# Nanobody variants against a bacterial metallopeptidase family protein

The target is a bacterial metallopeptidase family protein, or possibly one domain of it: MTPEEFEKLVGKAVKSLPKFFKSKMQNVIVVIAEAPDRAQLRRFGRNLLGLYEGVPLLDRGAGYSGAMPDKITIFKNNIEERCSGVDEIEAEVRHVVMHEIAHHFGIDDDELHQKGLY

Our starting nanobody is: QVQLVESGGGLVQAGGSLRLSCAASGFTFSDYSMAWYRQAPGKQRELVAAIGQDPPTDYADFVKGRFTISRGNAKNTVYLQMNSLSVEDTAVYYCATLVLNEYGISKEYWGQGTQVTVSS

Predicted complex (target, then binder):
């Protein structure tokens, strides 16, 4: 699909997330990349669907105030390669975002089951 | 249509001061975080300072209290006051932001940069 169609679909998927995940995204933004860059490929491999990147700075001890949001990157080409059609792409994006949030905040699959979030 | 235009760079002696400005247009300025980055020749771009909407601030460790980020929402402008400059501060300074589009996806926007040169 076109970059604009994919952006619209990702936006729809993120808006449809359970409130629990939306509450974790208060200072988290979503961006789209066509593909992982070379450093990302080396660290995470070519099949990377999404990536949570926390505070980009420096080990500041206690001092980070949150002036810059964290970001979740959605990798368009890898998601489209795994999916057949719009509905599957939307569902995959939802799962990727929830997975990245859960992994970042230390929320395992059993906890998600207990909360009814899957 | 989002535009960021930096100004205020120049040549300054070590120990001196400069004030950078970044004029923003094409988005609701007060709703977004703003940041200053810098890039010296042969080095990676690095964050200098960031300012949020209400407005928390963050600084890179190398700033060591010498720089102050501020914003004038009525003028759609973010500032970087740079004091006690040293030759290591020589770089192109960039204003940047992440602006939400109509689909809820954020896009990165960068200004053209302004050169700061600190002579010993």
């Amino acid at each position: 699909m076109t970059p604009e169609e994919f952006e619209k679909l990702v936006g729809k998927a993120v808006k449809s997330l359970p409130k629990f995940f939306k509450s974790k995204m208060q200072n988290v933004i979503v961006v789209i990349a066509e593909a992982p860059d070379r450093a990302q490929l080396r660290r995470f491999g070519r099949n990377l669907l999404g990536l949570y990147e926390g505070v980009p700075l420096l080990d500041r001890g206690a001092g980070y105030s949150g002036a810059m949001p964290d970001k979740i990157t959605i990798f368009k080409n890898n998601i489209e390669e795994r999916c057949s059609g719009v509905d599957e792409i939307e569902a995959e994006v939802r799962h990727v975002v929830m997975h990245e949030i859960a992994h970042h905040f230390g929320i395992d699959d059993d906890e998600l089951h207990q909360k009814g979030l899957y | 249509q989002v535009q960021l235009v930096e100004s205020g760079g120049g040549l300054v002696q070590a120990g001196g001061s400069l004030r950078l400005s970044c004029a923003a247009s094409g988005f609701t300025f007060s709703d977004y975080s703003m940041a200053w980055y810098r890039q010296a020749p042969g080095k990676q771009r690095e964050l200098v300072a960031a300012i949020g909407q209400d407005p928390p601030t963050d600084y890179a460790d190398f700033v060591k209290g010498r720089f102050t980020i501020s914003r004038g929402n009525a003028k759609n402008t973010v500032y970087l006051q740079m004091n006690s400059l040293s030759v290591e501060d020589t770089a192109v300074y960039y204003c940047a932001t992440l602006v939400l589009n109509e689909y809820g996806i954020s896009k990165e926007y960068w200004g053209q940069g302004t050169q700061v040169t600190v002579s010993s």

Every structure and every effect on binding here is computed, and none is measured.

## p.Tyr103Pro

We begin with p.Tyr103Pro in the binder's CDR3, numbering sequentially along each chain, and the modelled interaction gets weaker. Tyr103 lies against the target's helical residues Glu4, Glu7 and Lys8, and hydrogen-bonds to Glu4. The proline candidate cannot be placed reliably, so we can only infer the cause: proline has neither the broad ring nor the hydroxyl, and it restricts the loop's backbone. The starting design remains our best so far, the incumbent.

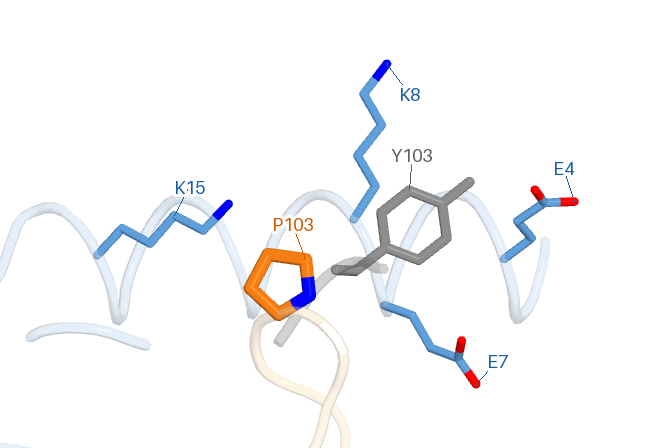
Here p.Tyr103Pro is overlaid on the earlier pose, with the old side chain gray, the new one orange, and target Glu4, Glu7, Lys8 and Lys15 blue. In every panel, a dashed line is a polar contact in that particular model; the text goes by what most predictions agree on, which may be fewer bonds.

## p.Pro56Asn + p.Glu108Leu

Together, p.Pro56Asn + p.Glu108Leu are predicted to diminish binding. In the incumbent, Pro56 of CDR2 only grazes target Ser65 and Ala67, while Glu108 of CDR3 forms a salt bridge with target Lys71. Leucine cannot supply that charge pairing. Still, with two mutations and no trustworthy pose, this candidate alone cannot tell us which is responsible.

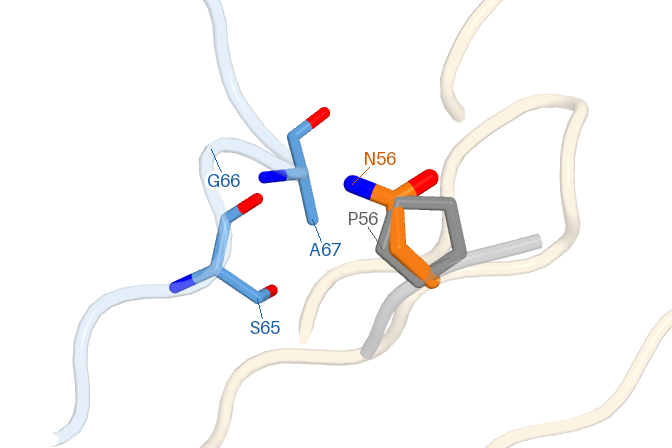
The p.Pro56Asn mutation is superimposed on the earlier pose, beside target Ser65, Gly66 and Ala67.

## p.Ile105His

With p.Ile105His, computed binding goes down. Ile105 reaches from CDR3 to where a target helix meets a strand, touching Glu7, Val10, Val30, Val31 and Ile32. That is a largely hydrophobic patch. The histidine's placement is uncertain, but a flat, polar ring is plausibly a poor substitute for a branched hydrocarbon here. We keep isoleucine.

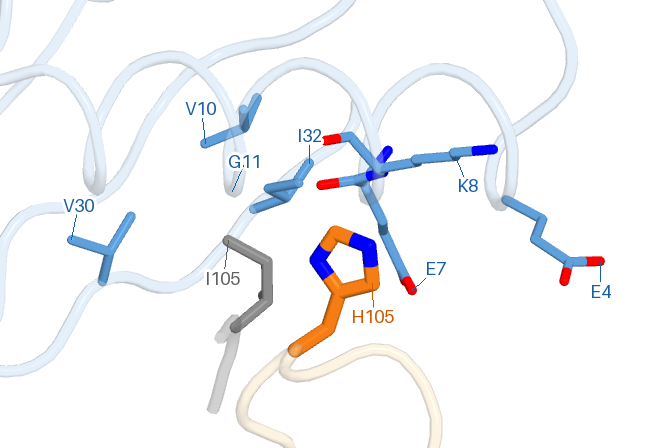
Laid onto the earlier pose, p.Ile105His appears among target residues including Glu7, Val10, Val30 and Ile32.

## p.Thr57Met

Back in CDR2, p.Thr57Met leaves computed binding about the same. Thr57 hydrogen-bonds to target Ser65 through its backbone, which may explain why a different side chain matters little. We have no dependable pose to show whether methionine preserves that bond, and the incumbent stays.

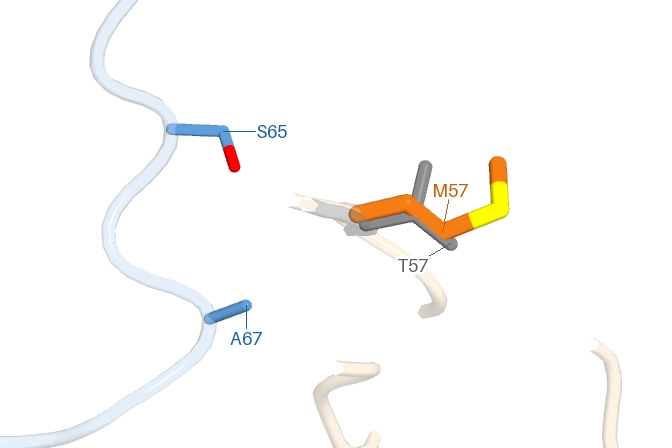
This view shows p.Thr57Met with target Ser65 and Ala67.

## p.Pro56Asn

Now take p.Pro56Asn alone: the modelled interaction gets stronger. Where proline hardly reaches the target loop, asparagine rests against Ser65 and Ala67 and hydrogen-bonds to both the backbone and the side chain of Ser65. A short amide that can donate and accept hydrogen bonds seems well suited to this loop.

This candidate becomes the incumbent. It also points to p.Glu108Leu as the harmful half of the earlier pair.

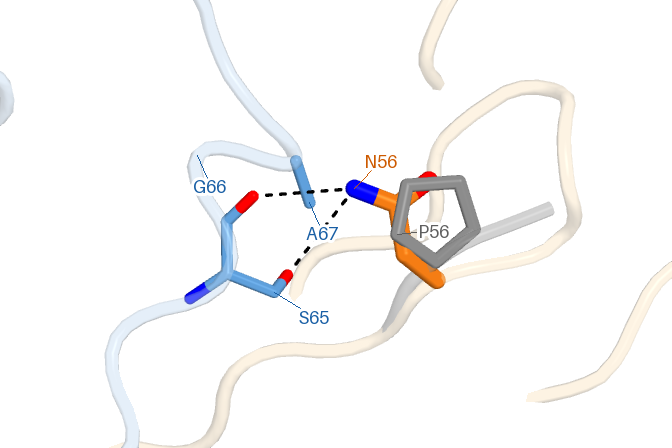
We see p.Pro56Asn next to target Ser65, Gly66 and Ala67.

## p.Asn56Thr

At the same position, p.Asn56Thr sends computed binding sharply down. No reliable pose emerges, so our explanation rests on chemistry. Threonine is polar too, but it is shorter and branches close to the backbone, and it probably cannot reproduce asparagine's hydrogen bonds to target Ser65. Asn56 stays.

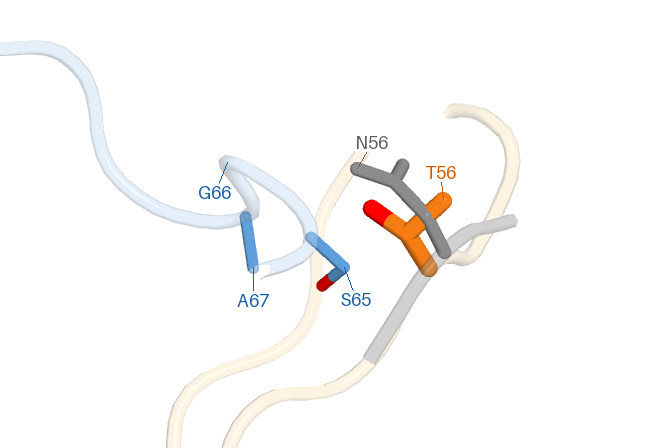
Target Ser65, Gly66 and Ala67 are drawn around p.Asn56Thr.

## p.Ser106Ala

In CDR3, p.Ser106Ala is predicted to boost binding. Serine and alanine both sit against target Ile29, and both make a main-chain hydrogen bond with the backbone of target Val30, so the contacts alone do not explain the difference. Perhaps a methyl group is easier to bury beside isoleucine than a hydroxyl, which must give up water. The new incumbent carries Asn56 and Ala106.

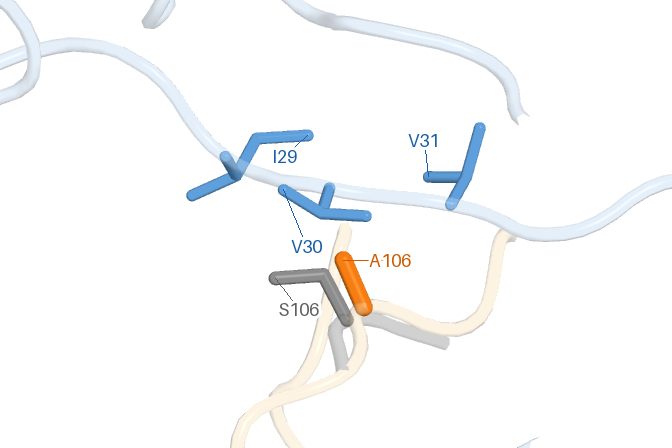
The p.Ser106Ala mutation is shown with target Ile29, Val30 and Val31.

## p.Asn56His

The modelled interaction weakens with p.Asn56His. Histidine still touches target Ser65, but the hydrogen bonds to it are gone, as is the contact with target Ala67. Elsewhere, binder Ser33 gains a contact with target Met68, evidently too little to compensate. Histidine can form hydrogen bonds, so the likely problem is where its ring puts the polar atoms.

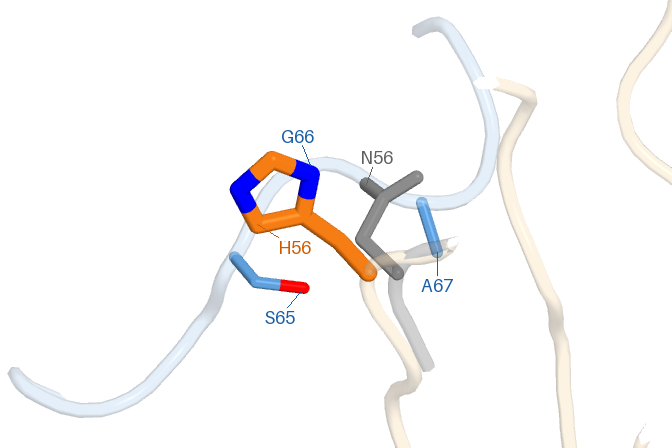
Here p.Asn56His appears alongside target Ser65, Gly66 and Ala67.

## p.Ala106Arg

The p.Ala106Arg candidate is predicted to diminish binding greatly. Recall that Ala106 lies beside target Ile29, with its backbone paired to target Val30. We cannot say with confidence how the arginine variant sits, but a long, charged side chain probably fits badly so close to a hydrophobic strand. Alanine is retained.

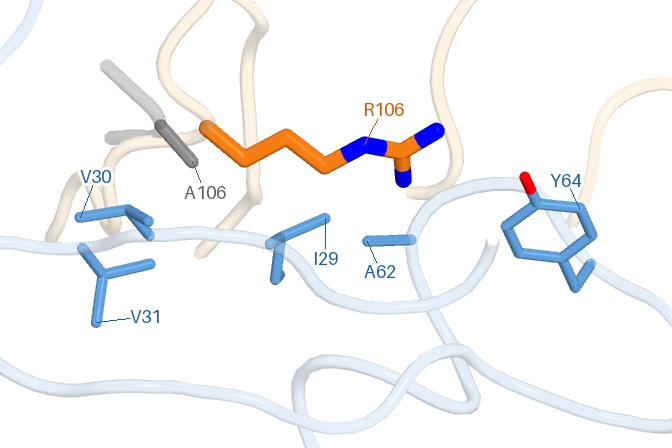
This close-up shows p.Ala106Arg with target Ile29, Val30, Val31, Ala62 and Tyr64.

## p.Asn56Trp

With p.Asn56Trp, the modelled interaction gets much weaker. Tryptophan leans on target Ala67 and Met68, gives up asparagine's hydrogen bonds, and the binder shifts position.

Notice how far the effect spreads. Binder Ser33 loses its hydrogen bond to the backbone of target Ala67, binder Thr57 its bond to target Ser65, and binder Ala35 its contact with target Met68. Although binder Lys107 gains packing against target Glu7, the bulky ring appears to unseat its neighbours.

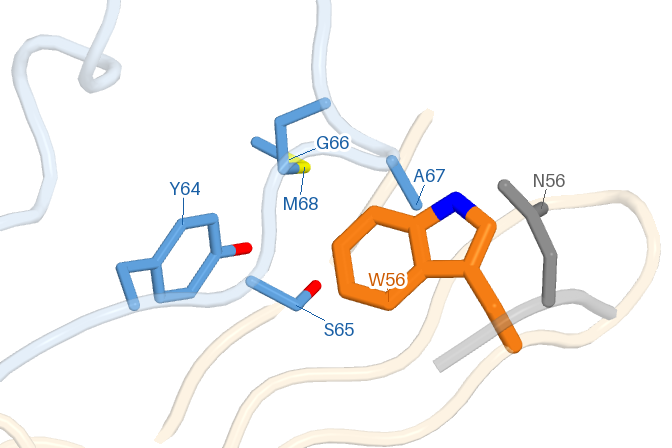
We see p.Asn56Trp with the target loop from Tyr64 to Met68.

## p.Asn56Ser + p.Glu108Met

Computed binding drops steeply for p.Asn56Ser + p.Glu108Met. The short serine merely brushes target Ser65 and Ala67. Methionine loses the salt bridge to target Lys71 and finds no lasting contact in its place. Polar interactions thus disappear at separate sites, and we cannot divide the cost between them. Neither mutation is kept.

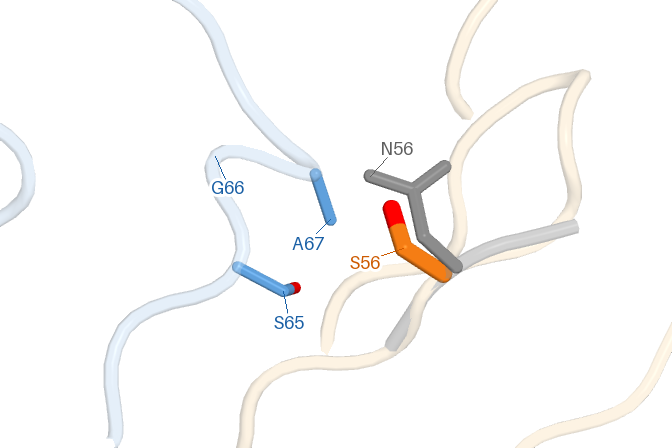
The p.Asn56Ser mutation is drawn with target Ser65, Gly66 and Ala67.

## p.Ala106Phe

Consider p.Ala106Phe, for which computed binding goes down. Phenylalanine still contacts target Ile29, but the backbone hydrogen bond to target Val30 is lost. Next door, binder Ile105 leaves target Glu7 and Val30 and picks up Gly11, while binder Leu98 gains target Pro69. Hydrophobicity alone seems insufficient: taken with arginine, this suggests that position 106 must be small for the backbones to pair.

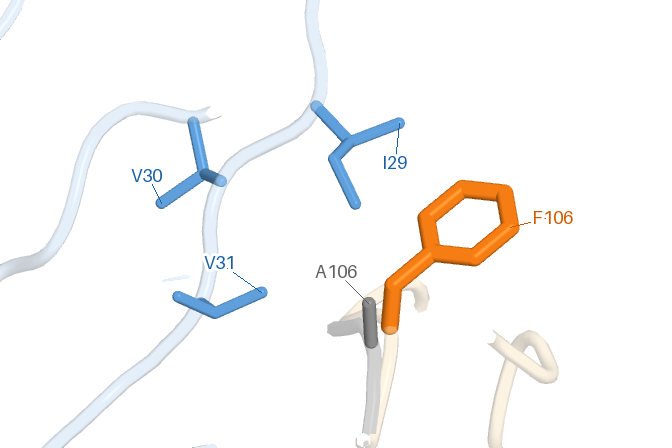
Target Ile29, Val30 and Val31 accompany p.Ala106Phe in this view.

## p.Tyr59Ile + p.Leu98Tyr

For p.Tyr59Ile + p.Leu98Tyr, computed binding goes up. In CDR2, Tyr59 only skims target Leu57, Leu58 and Asp59, and its replacement makes no persistent contact. In CDR3, Leu98 touches target Ile29 and Met68, whereas Tyr98 lies against Ile29 and Pro69.

Aromatic rings often pack well on proline, which offers a possible explanation, but the mutations arrive together and neither can claim the credit. Both join Asn56 and Ala106 in the incumbent.

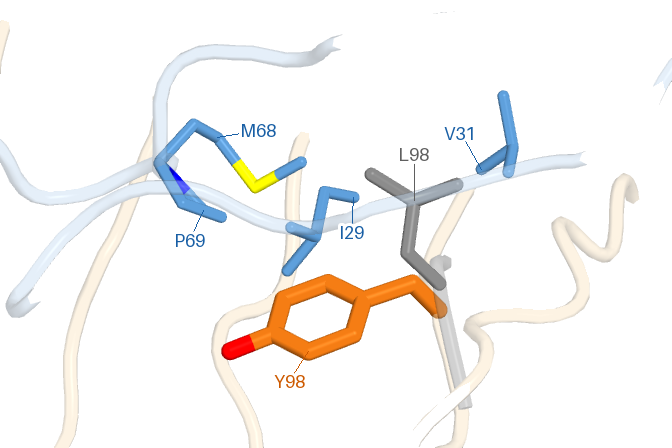
Here p.Leu98Tyr is shown among target Ile29, Val31, Met68 and Pro69.

## p.Tyr98Leu + p.Asn101Thr

The CDR3 pair p.Tyr98Leu + p.Asn101Thr is predicted to diminish binding. Leucine touches target Ile29, Met68 and Pro69. Threonine hydrogen-bonds to target Glu7, as Asn101 does, and also packs against it, while binder Ile105 adds target Gly11 and Val31. These added contacts do not explain the decline. The outcome fits a preference for Tyr98, but the threonine could equally be responsible.

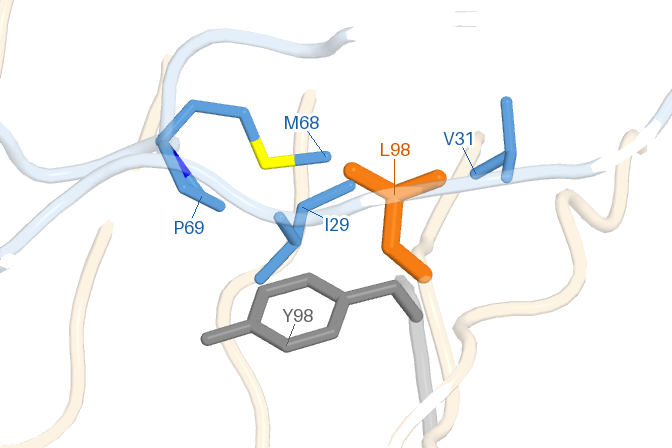
This view shows p.Tyr98Leu with target Ile29, Val31, Met68 and Pro69.

## p.Asp58His

In CDR2, p.Asp58His makes the modelled interaction weaker. Asp58 hydrogen-bonds to the target backbone at Ser65, Gly66 and Ala67 and to the Ser65 side chain, while nestling against Leu57, Tyr64 and Ser65. Histidine keeps only the Tyr64 contact, and binder Asn56 loses its bond to the Ser65 side chain as well. A compact carboxylate can probably gather the loop's backbone NH groups in a way that histidine cannot.

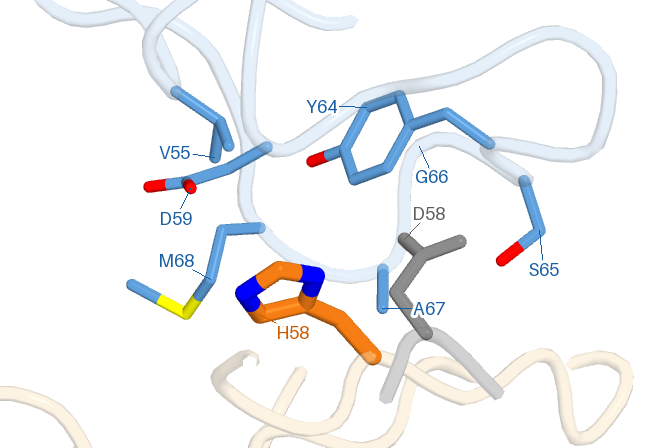
We see p.Asp58His with target residues including Tyr64, Ser65, Gly66 and Ala67.

## p.Met34Thr + p.Asn101Arg

With p.Met34Thr + p.Asn101Arg, computed binding falls a long way. Position 34, in CDR1, has only a glancing contact with target Met68 in either form. Arg101 makes a salt bridge with target Glu7, but binder Tyr103 loses its packing on that glutamate and binder Ile105 loses target Ile32. Both now touch target Gly11, and binder Tyr98 gains target Met68.

Arginine may disturb the seating of CDR3, or threonine may unsettle the nanobody core, where residue 34 usually points. We cannot separate the two.

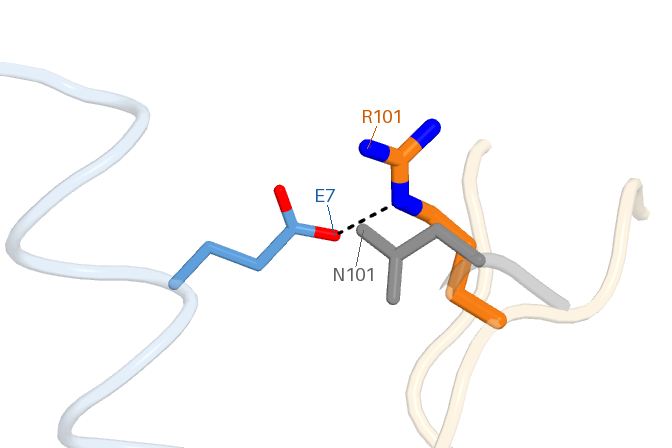
The p.Asn101Arg mutation is shown beside target Glu7.

## p.Asp58Glu + p.Glu108Asp

The mutations p.Asp58Glu + p.Glu108Asp preserve charge, yet the modelled interaction gets weaker. Glu58 keeps the hydrogen bonds to the target loop, but trades packing on Leu57 and Tyr64 for Ala67. Binder Leu47 also loses target Leu57, and binder Asn56 loses its bond to the side chain of target Ser65. Meanwhile, the shorter Asp108 scarcely reaches target Lys71. Side-chain length apparently matters at one or both positions.

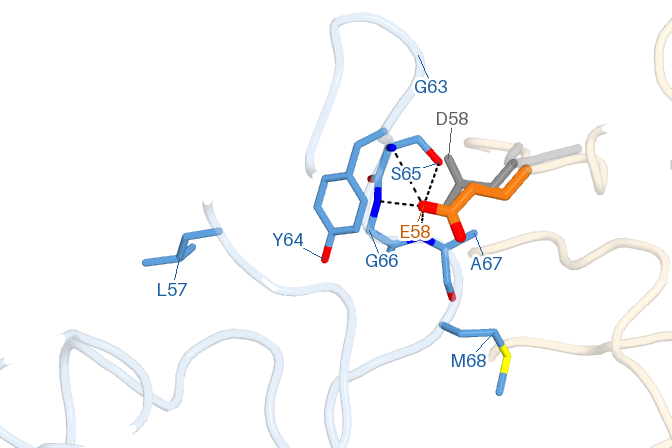
Here p.Asp58Glu appears with target Leu57 and the loop from Gly63 to Met68.

## p.Asn101Asp

Computed binding is essentially unchanged by p.Asn101Asp. Asparagine's hydrogen bond to target Glu7 gives way to a negative charge near that glutamate. We might expect repulsion to cost something, so the contacts do not account for this result. The incumbent keeps Asn101.

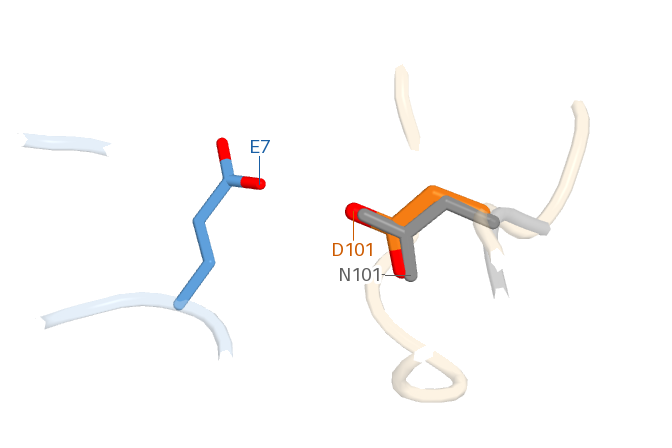
Target Glu7 is drawn next to p.Asn101Asp.

## p.Pro56Asn + p.Tyr59Ile + p.Leu98Tyr + p.Ser106Ala

Our best design overall carries these four mutations. Its modelled interaction is far stronger than that of the starting nanobody, and its interface is predicted with confidence.

Its sequence is: QVQLVESGGGLVQAGGSLRLSCAASGFTFSDYSMAWYRQAPGKQRELVAAIGQDPNTDIADFVKGRFTISRGNAKNTVYLQMNSLSVEDTAVYYCATYVLNEYGIAKEYWGQGTQVTVSS

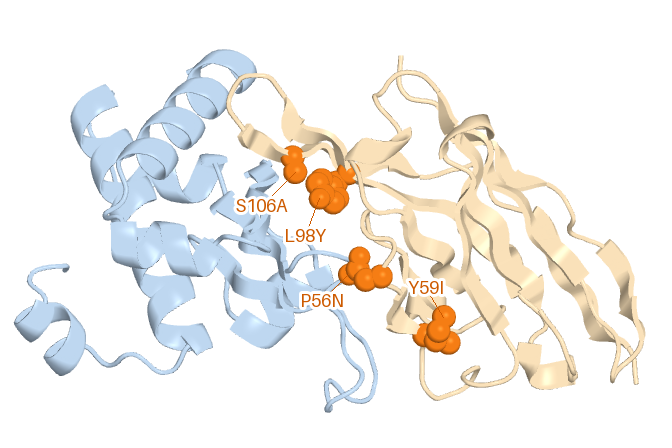
The whole final complex shows the target in pale blue and the binder in pale orange, with side chains that differ from the start as orange spheres.

## What this target wants from a binder

At the target's Ser65 to Ala67 loop, the predictions favor precisely placed polar groups from CDR2: asparagine at 56 and aspartate at 58. Threonine, histidine, tryptophan and proline all fare worse at 56, as does histidine at 58. Position 57, where threonine bonds through its backbone, tolerates methionine.

At the target's helix and adjoining strand, they favor close hydrophobic packing from CDR3. Binder Tyr103 covers target Glu7 and Lys8, binder Ile105 meets target Val10, Val30 and Ile32, and a small alanine at 106 goes with backbone pairing to target Val30. Binder Tyr98, over target Ile29 and Pro69, is favored in combination with Ile59.

Among the charged contacts, binder Lys107 pairs with target Glu7, though no candidate tests it, and binder Glu108 pairs with target Lys71. Every candidate that replaces Glu108 has weaker predicted binding, although each also carries another mutation.

The predictions therefore argue against proline at 103, histidine at 105, bulk at 56 or 106, and shortening or neutralizing the acid at 108. They favor keeping the hydrogen bonds to the target's backbone and the packing around Ile105 over adding contacts that disturb them.